# Shaping a nanobody against an anti-sigma factor antagonist

The target is a bacterial anti-sigma factor antagonist.

Target sequence: MLSPSIRREQYGELEIVTLRGQFVGGKETDELRATLNEILQGQRHTILLDLSNVTYLNSTALGVLIAAHSSITKRGGKIALCGLSESLENIFVITKLSMVFDIYRDRDAAIQALLSSSTNM

Starting nanobody, numbered sequentially rather than by an antibody scheme: DVQLVESGGGLVQPGGSLRLSCVASGFPIGKAITGWVRQAPGKGLEWVSYIYLLGRTKYADSVEGRFAISRDNAKNTLYLQMNRLKPEDTAVYYCAKEYFYDPDTGELHYEIAGQGTQVTVSS

The predicted pose of the binder on its target:
Amino acid sequence: MLSPSIRREQYGELEIVTLRGQFVGGKETDELRATLNEILQGQRHTILLDLSNVTYLNSTALGVLIAAHSSITKRGGKIALCGLSESLENIFVITKLSMVFDIYRDRDAAIQALLSSSTNM
Amino acid sequence: DVQLVESGGGLVQPGGSLRLSCVASGFPIGKAITGWVRQAPGKGLEWVSYIYLLGRTKYADSVEGRFAISRDNAKNTLYLQMNRLKPEDTAVYYCAKEYFYDPDTGELHYEIAGQGTQVTVSS
């Protein structure tokens, strides 16, 4: 139904990456990996992944997110998620990724939290 | 070593209220999906209510509007406020934690680990 897409935008010190569709280990997941790696090579190391239009992530896609979290954390940065559907919340809880990632209800809540943290961290 | 310790049950008249508590240990309740299930005498387990990772709540039709689930992440405690109690609410109430998600059906499966707390609604 929805074609997969990845969109980047900058908001102050944040890199916001908006995902759409399903990420199931194909070309769309390879593109996600490449996008996150490109951001890691740049100047902004606070990343917000907006998943509000994501309908599914398989284990390969979750692995891409875990690797990005590991890499950004090694650089002293931060990566957070927002907009998880009920099914994605279930997946993140069962896989214990809710213990790994900061997860916010929506983009505005995430931006507020991430920009506030960066001033006193 | 997940532990769930229920309390707050008792004997109450129809129309009365009770507040159940569940102290969790072994995991942070604010990072999980937790809820309440109940077992009436001679019956199977019936789900009652759940609170999801980001605070969404769901209720069984039989209790919606009468029961309210909440949690206090700092105390690692789950609550169930039960109002306008009816004799059919009589059951042992257990708090429950997610353990499995079925992507084919969209159902989240829960486990219990505590002894439960008895609620008896009777004149």

Every complex described here is a computed model, and every binding outcome is a prediction, not a measurement.

## CDR3 and the target helix

Problem: The binder's Tyr101 rests against the target's Ser87, Asn90, Ile91 and Ile94. Is the Y101T mutant expected to keep, gain or lose binding relative to the starting nanobody?

Solution: It is likely to gain binding, and becomes the current lead. Thr101 trades that packing for a backbone hydrogen bond with target Asn90. Elsewhere, binder Lys31 gains a salt bridge to target Asp102, and binder Lys97 no longer sits near the like-charged target Lys96. The smaller side chain may let the whole nanobody settle differently.

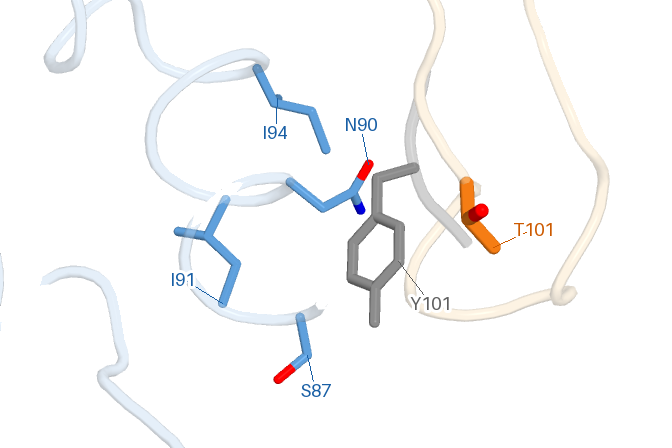
Y101T beside target Ser87, Asn90, Ile91 and Ile94, with the old side chain gray, the new one orange and target residues blue. Throughout, dashed lines are the polar contacts of just the one model drawn; the description keeps to bonds found in a majority of the models.

## The charged surface facing CDR1 and CDR2

Problem: Around CDR2, binder Tyr52 touches target Glu86 and Glu89, while binder Lys58 pairs with that same Glu86. Is the mutant with Y52K and K58T predicted to retain less affinity than the current lead?

Solution: Yes, far less, and no dependable bound arrangement emerges. Moving the positive charge probably cannot make up for losing both the ring and the salt bridge.

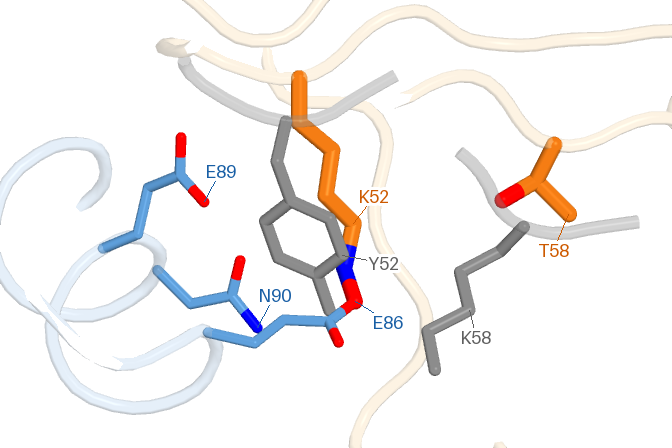
Y52K and K58T beside target Glu86, Glu89 and Asn90.

Problem: Lys31, in the binder's CDR1, makes a backbone hydrogen bond with target Ser98, touches Met99 and forms a salt bridge with Asp102. With K31Q, is predicted binding tightened or loosened?

Solution: Greatly loosened, by the look of it, with no reliable placement on the target. Neutral glutamine cannot keep the salt bridge, which suggests that positive charge matters here.

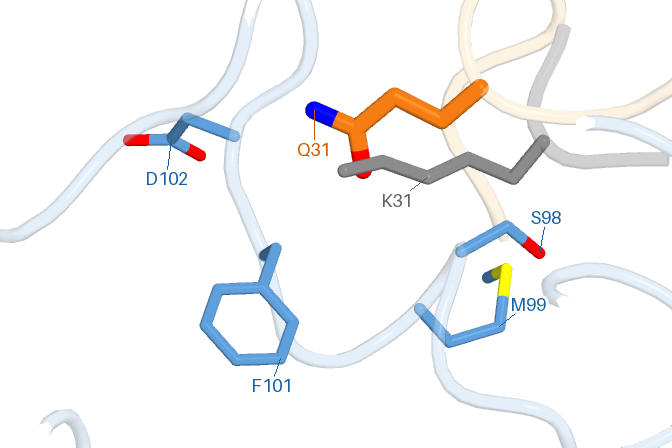
K31Q near target Ser98, Met99, Phe101 and Asp102.

Problem: Binder Leu53 and Leu54 meet target Glu89 through packing and backbone hydrogen bonds. The former also touches target Val93, and the latter Ile103, Tyr104 and Arg105. Should we expect L53Y with L54Y to keep, gain or lose binding?

Solution: It is likely to lose a great deal. The modelled complex is too uncertain to assign contacts. Adjacent tyrosines may crowd this patch, though neither change can be blamed separately.

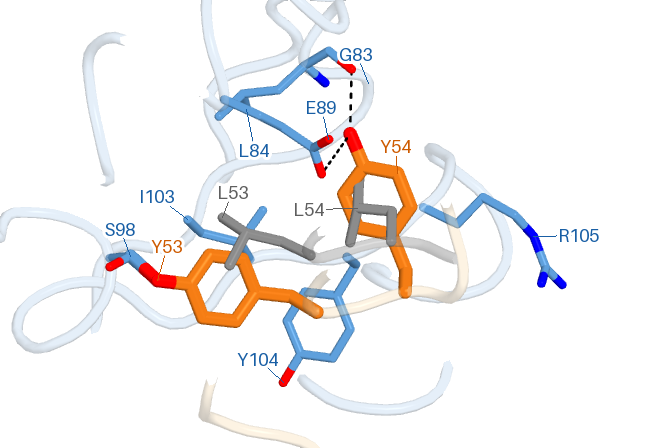
L53Y and L54Y among target Glu89, Ser98, Ile103, Tyr104 and Arg105.

Problem: Y52R replaces the binder ring lying against target Glu86 and Glu89 with a positive side chain. Does this mutant retain less predicted affinity than the current lead?

Solution: Yes, it retains less. Arg52 forms a salt bridge with target Glu89 and hydrogen bonds with Asn90 and the Glu86 backbone. However, binder Leu53 and Leu54 lose their backbone hydrogen bonds to Glu89, and binder Lys97 again approaches target Lys96. An attractive new charge pair apparently fails to repay the disturbance around it.

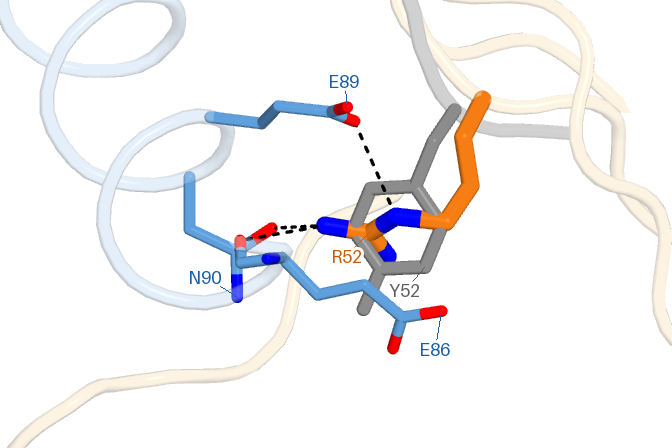
Y52R with target Glu86, Glu89 and Asn90.

## Around target Val93 and Ile94

Problem: Phe100, in the binder's CDR3, leans on target Ile94. Does F100T tighten or loosen binding in the model?

Solution: It appears to loosen it sharply, leaving the nanobody's position unresolved. Threonine is probably too short and polar to cover the isoleucine as the ring does.

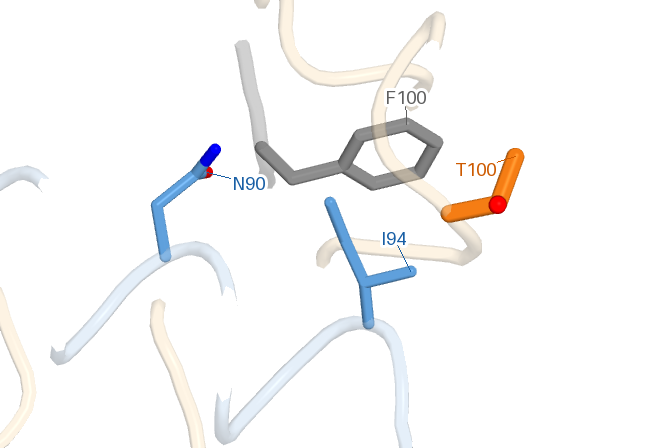
F100T laid onto the earlier design's pose, near target Asn90 and Ile94.

Problem: Ile33, in the binder's CDR1, contacts target Val93. Is the I33L mutant expected to keep, gain or lose binding?

Solution: It is likely to lose heavily, and no trustworthy complex results. Leucine matches isoleucine in size and hydrophobicity, so branching close to the backbone may matter. The contacts alone do not explain so large an effect.

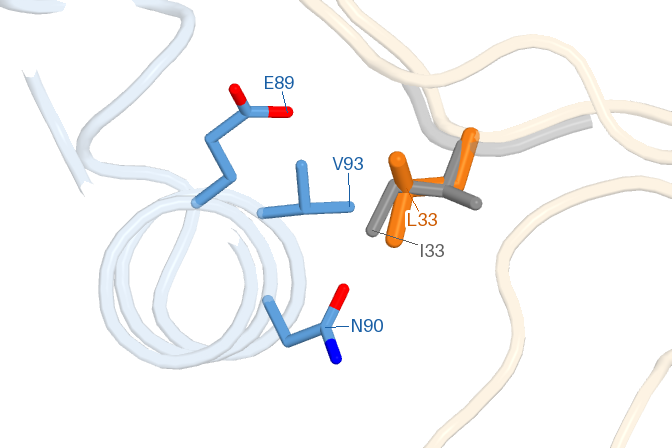
I33L facing target Glu89, Asn90 and Val93.

Problem: F100S puts serine where the binder's Phe100 covers target Ile94. Is this mutant computed to hold less affinity than the current lead?

Solution: Yes, it holds less. Ser100 only grazes Ile94, and although binder Thr101 now reaches that residue, binder Lys31 loses its salt bridge to target Asp102. Reduced hydrophobic cover is again a plausible cause, but why serine costs less than threonine is unclear.

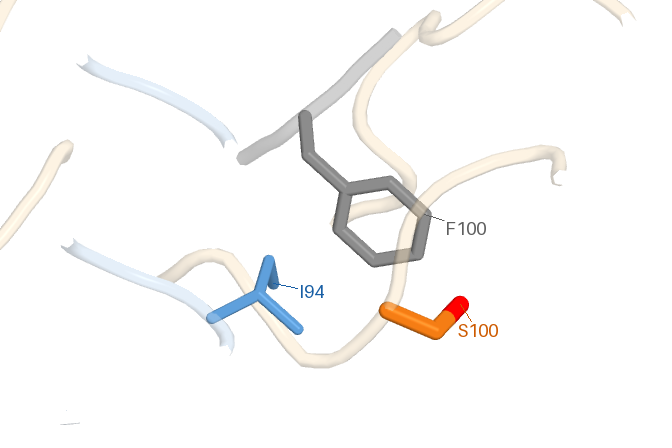
F100S beside target Ile94, with the old binder laid onto the new pose.

## Across the binding loops

Problem: Binder Arg56 hydrogen-bonds to the backbone of target Leu84, touches Ser85 and Glu86, and pairs with Glu89. In CDR3, binder Pro103 rests on target Ile94. With R56K and P103G, is predicted binding tightened or loosened?

Solution: Much loosened, it seems, with no convincing docking. Lysine lacks arginine's broad hydrogen-bonding tip, while glycine removes proline's packing and stiffness. Either change could be responsible.

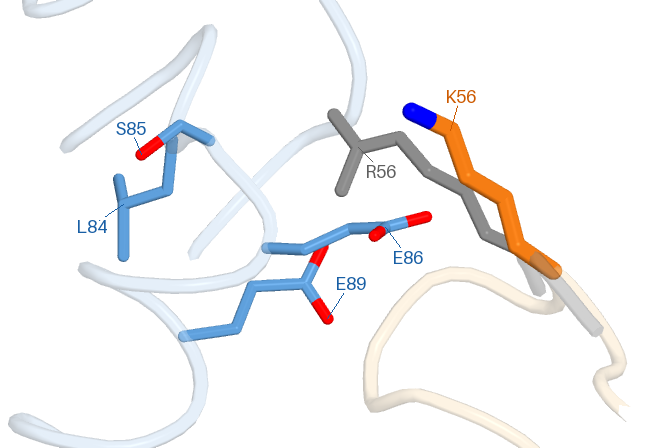
R56K next to target Leu84, Ser85, Glu86 and Glu89.

Problem: Binder Leu54 nestles among target Glu89, Ile103, Tyr104 and Arg105, and Glu98 in the binder's CDR3 forms a salt bridge with target Lys96. Would L54K with E98D be expected to keep, gain or lose binding?

Solution: A large loss is likely, and the new contacts cannot be read reliably. Lys54 would bring positive charge near target Arg105, and the shorter Asp98 might not reach its partner.

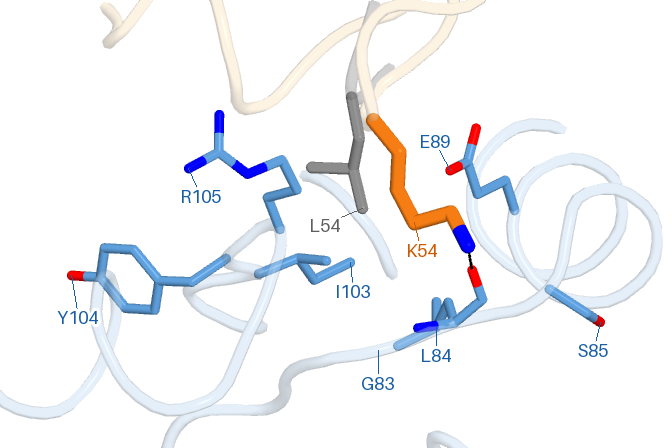
L54K among target Glu89, Ile103, Tyr104 and Arg105.

Problem: Binder Phe100 contacts target Ile94, and binder Thr101 has a backbone hydrogen bond with target Asn90. Does the mutant with F100Y and T101Y retain less modelled affinity than the current lead?

Solution: Yes, much less. Tyr100 hardly meets Ile94, while the restored Tyr101 lies against target Asn90, Ile91 and Ile94 without the backbone bond. The salt bridge from binder Lys31 to target Asp102 also disappears. Undoing Y101T probably contributes, but the share due to F100Y is unknown.

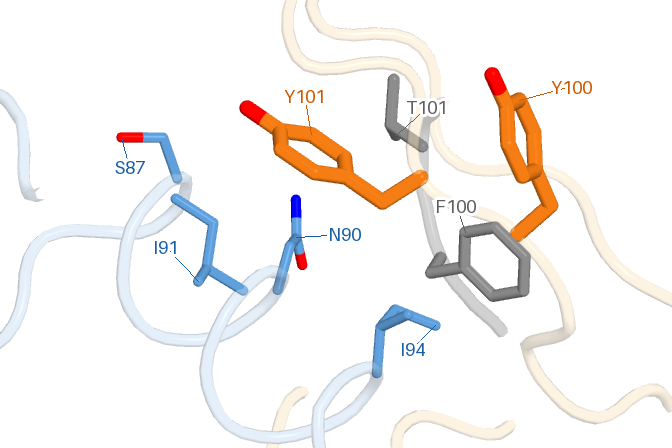
F100Y and T101Y with target Ser87, Asn90, Ile91 and Ile94.

Problem: I33R places arginine where the binder's Ile33 touches target Val93. Is binding predicted to tighten or loosen?

Solution: To loosen greatly, with no well-defined complex. A long, charged side chain presumably suits this hydrophobic contact poorly. Since leucine also fares badly, the position seems to need isoleucine's particular shape.

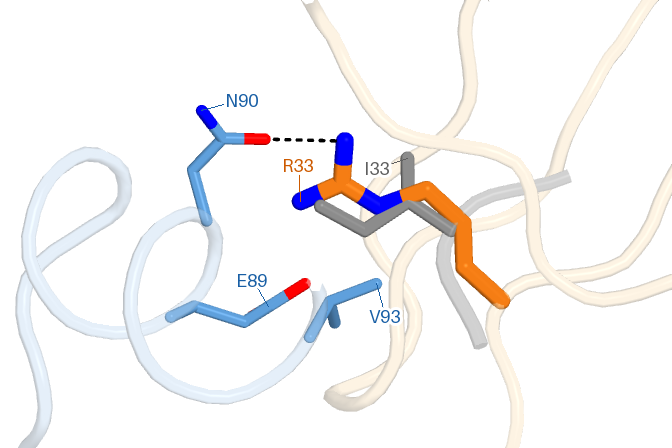
I33R near target Glu89, Asn90 and Val93.

Problem: Binder Leu54 contacts target Glu89 and the loop from Ile103 to Arg105, while binder Phe100 covers target Ile94. Is L54Y with F100W expected to keep, gain or lose binding?

Solution: It is likely to lose by a wide margin. Trp100 still meets Ile94. Tyr54 touches target Glu89, Tyr104 and Arg105 but gives up Ile103 and its backbone hydrogen bond to Glu89. That points toward position 54, without clearing the tryptophan.

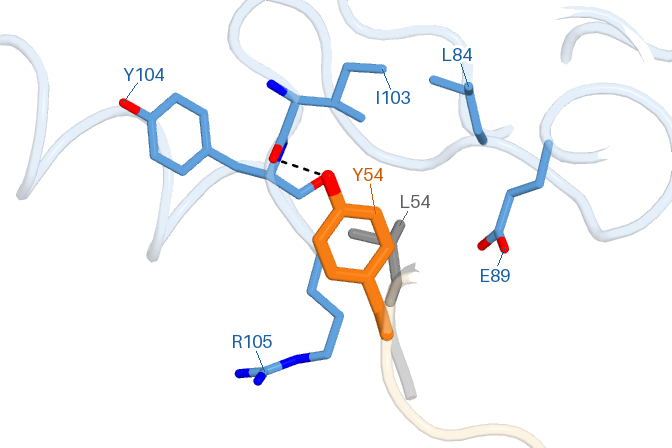
L54Y beside target Leu84, Glu89, Ile103, Tyr104 and Arg105.

Problem: L54S alone puts a small polar residue where binder Leu54 meets target Glu89, Ile103, Tyr104 and Arg105. Is this mutant predicted to retain less affinity than the current lead?

Solution: Yes, far less. Ser54 keeps the backbone bond, adds a hydrogen bond to Glu89 and still touches Arg105, but leaves Ile103 and Tyr104. Leucine's nonpolar fit seems worth more than the added polar contact.

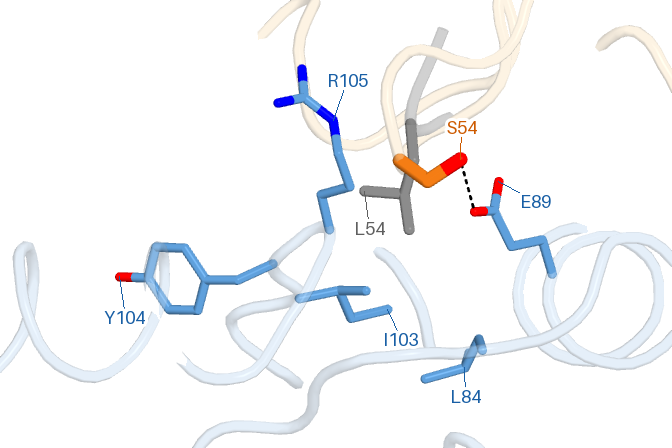
L54S with target Leu84, Glu89, Ile103, Tyr104 and Arg105.

Problem: Binder Lys31 engages target Ser98, Met99 and Asp102, and binder Leu53 engages target Glu89 and Val93. With K31R and L53F, is computed binding tightened or loosened?

Solution: Tightened, by the look of it, and this mutant becomes the current lead. Both positions keep their contacts. Arg31 adds hydrogen bonds to the backbones of target Ser98 and Phe101, while Phe53 extends its packing to target Ser98 and Ile103. Preserving each position's chemistry while reaching further probably helps, though neither change earns the credit alone.

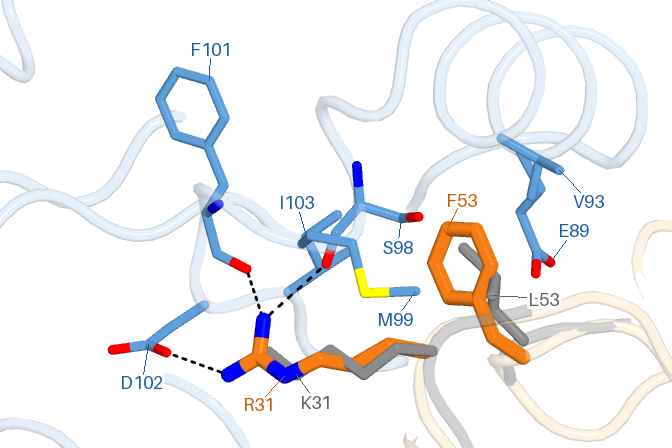
K31R and L53F among target Glu89, Val93, Ser98, Phe101, Asp102 and Ile103.

## The whole interface

The best design carries Y101T, K31R and L53F. It is predicted to bind far better than the starting nanobody, and its interface is modelled with confidence.

Final sequence: DVQLVESGGGLVQPGGSLRLSCVASGFPIGRAITGWVRQAPGKGLEWVSYIYFLGRTKYADSVEGRFAISRDNAKNTLYLQMNRLKPEDTAVYYCAKEYFTDPDTGELHYEIAGQGTQVTVSS

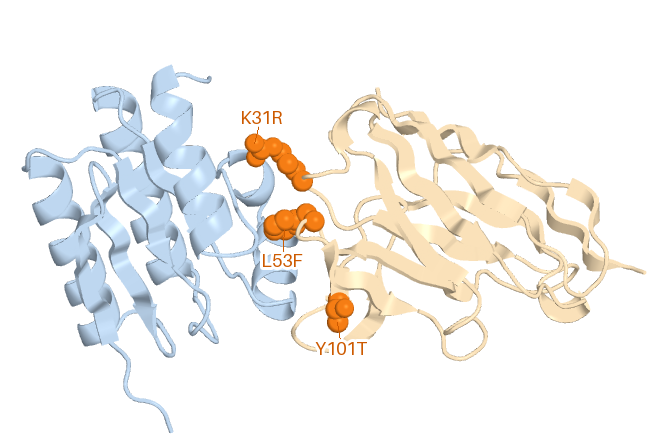
The final complex, with the target pale blue, the binder pale orange and the side chains changed by K31R, L53F and Y101T as orange spheres.

The predictions favor closely fitted hydrophobic side chains on the binder: Ile33 and Phe53 against target Val93, Leu54 against target Ile103 and Tyr104, and Phe100 and Pro103 against target Ile94. At binder position 101, they prefer a compact threonine to tyrosine.

Around this packing, they favor complementary charges. Binder position 31 suits a positive residue facing target Asp102, with arginine also reaching the nearby backbone. Binder Arg56 and Lys58 meet the target's acidic Glu86 and Glu89 patch alongside the aromatic binder Tyr52, and binder Glu98 pairs with target Lys96.

The predictions argue against neutralizing binder position 31, reshaping Ile33, making position 52 positive, shrinking Phe100 or giving position 54 a polar side chain. New hydrogen bonds and salt bridges appear to be a poor bargain when they cost the existing fit.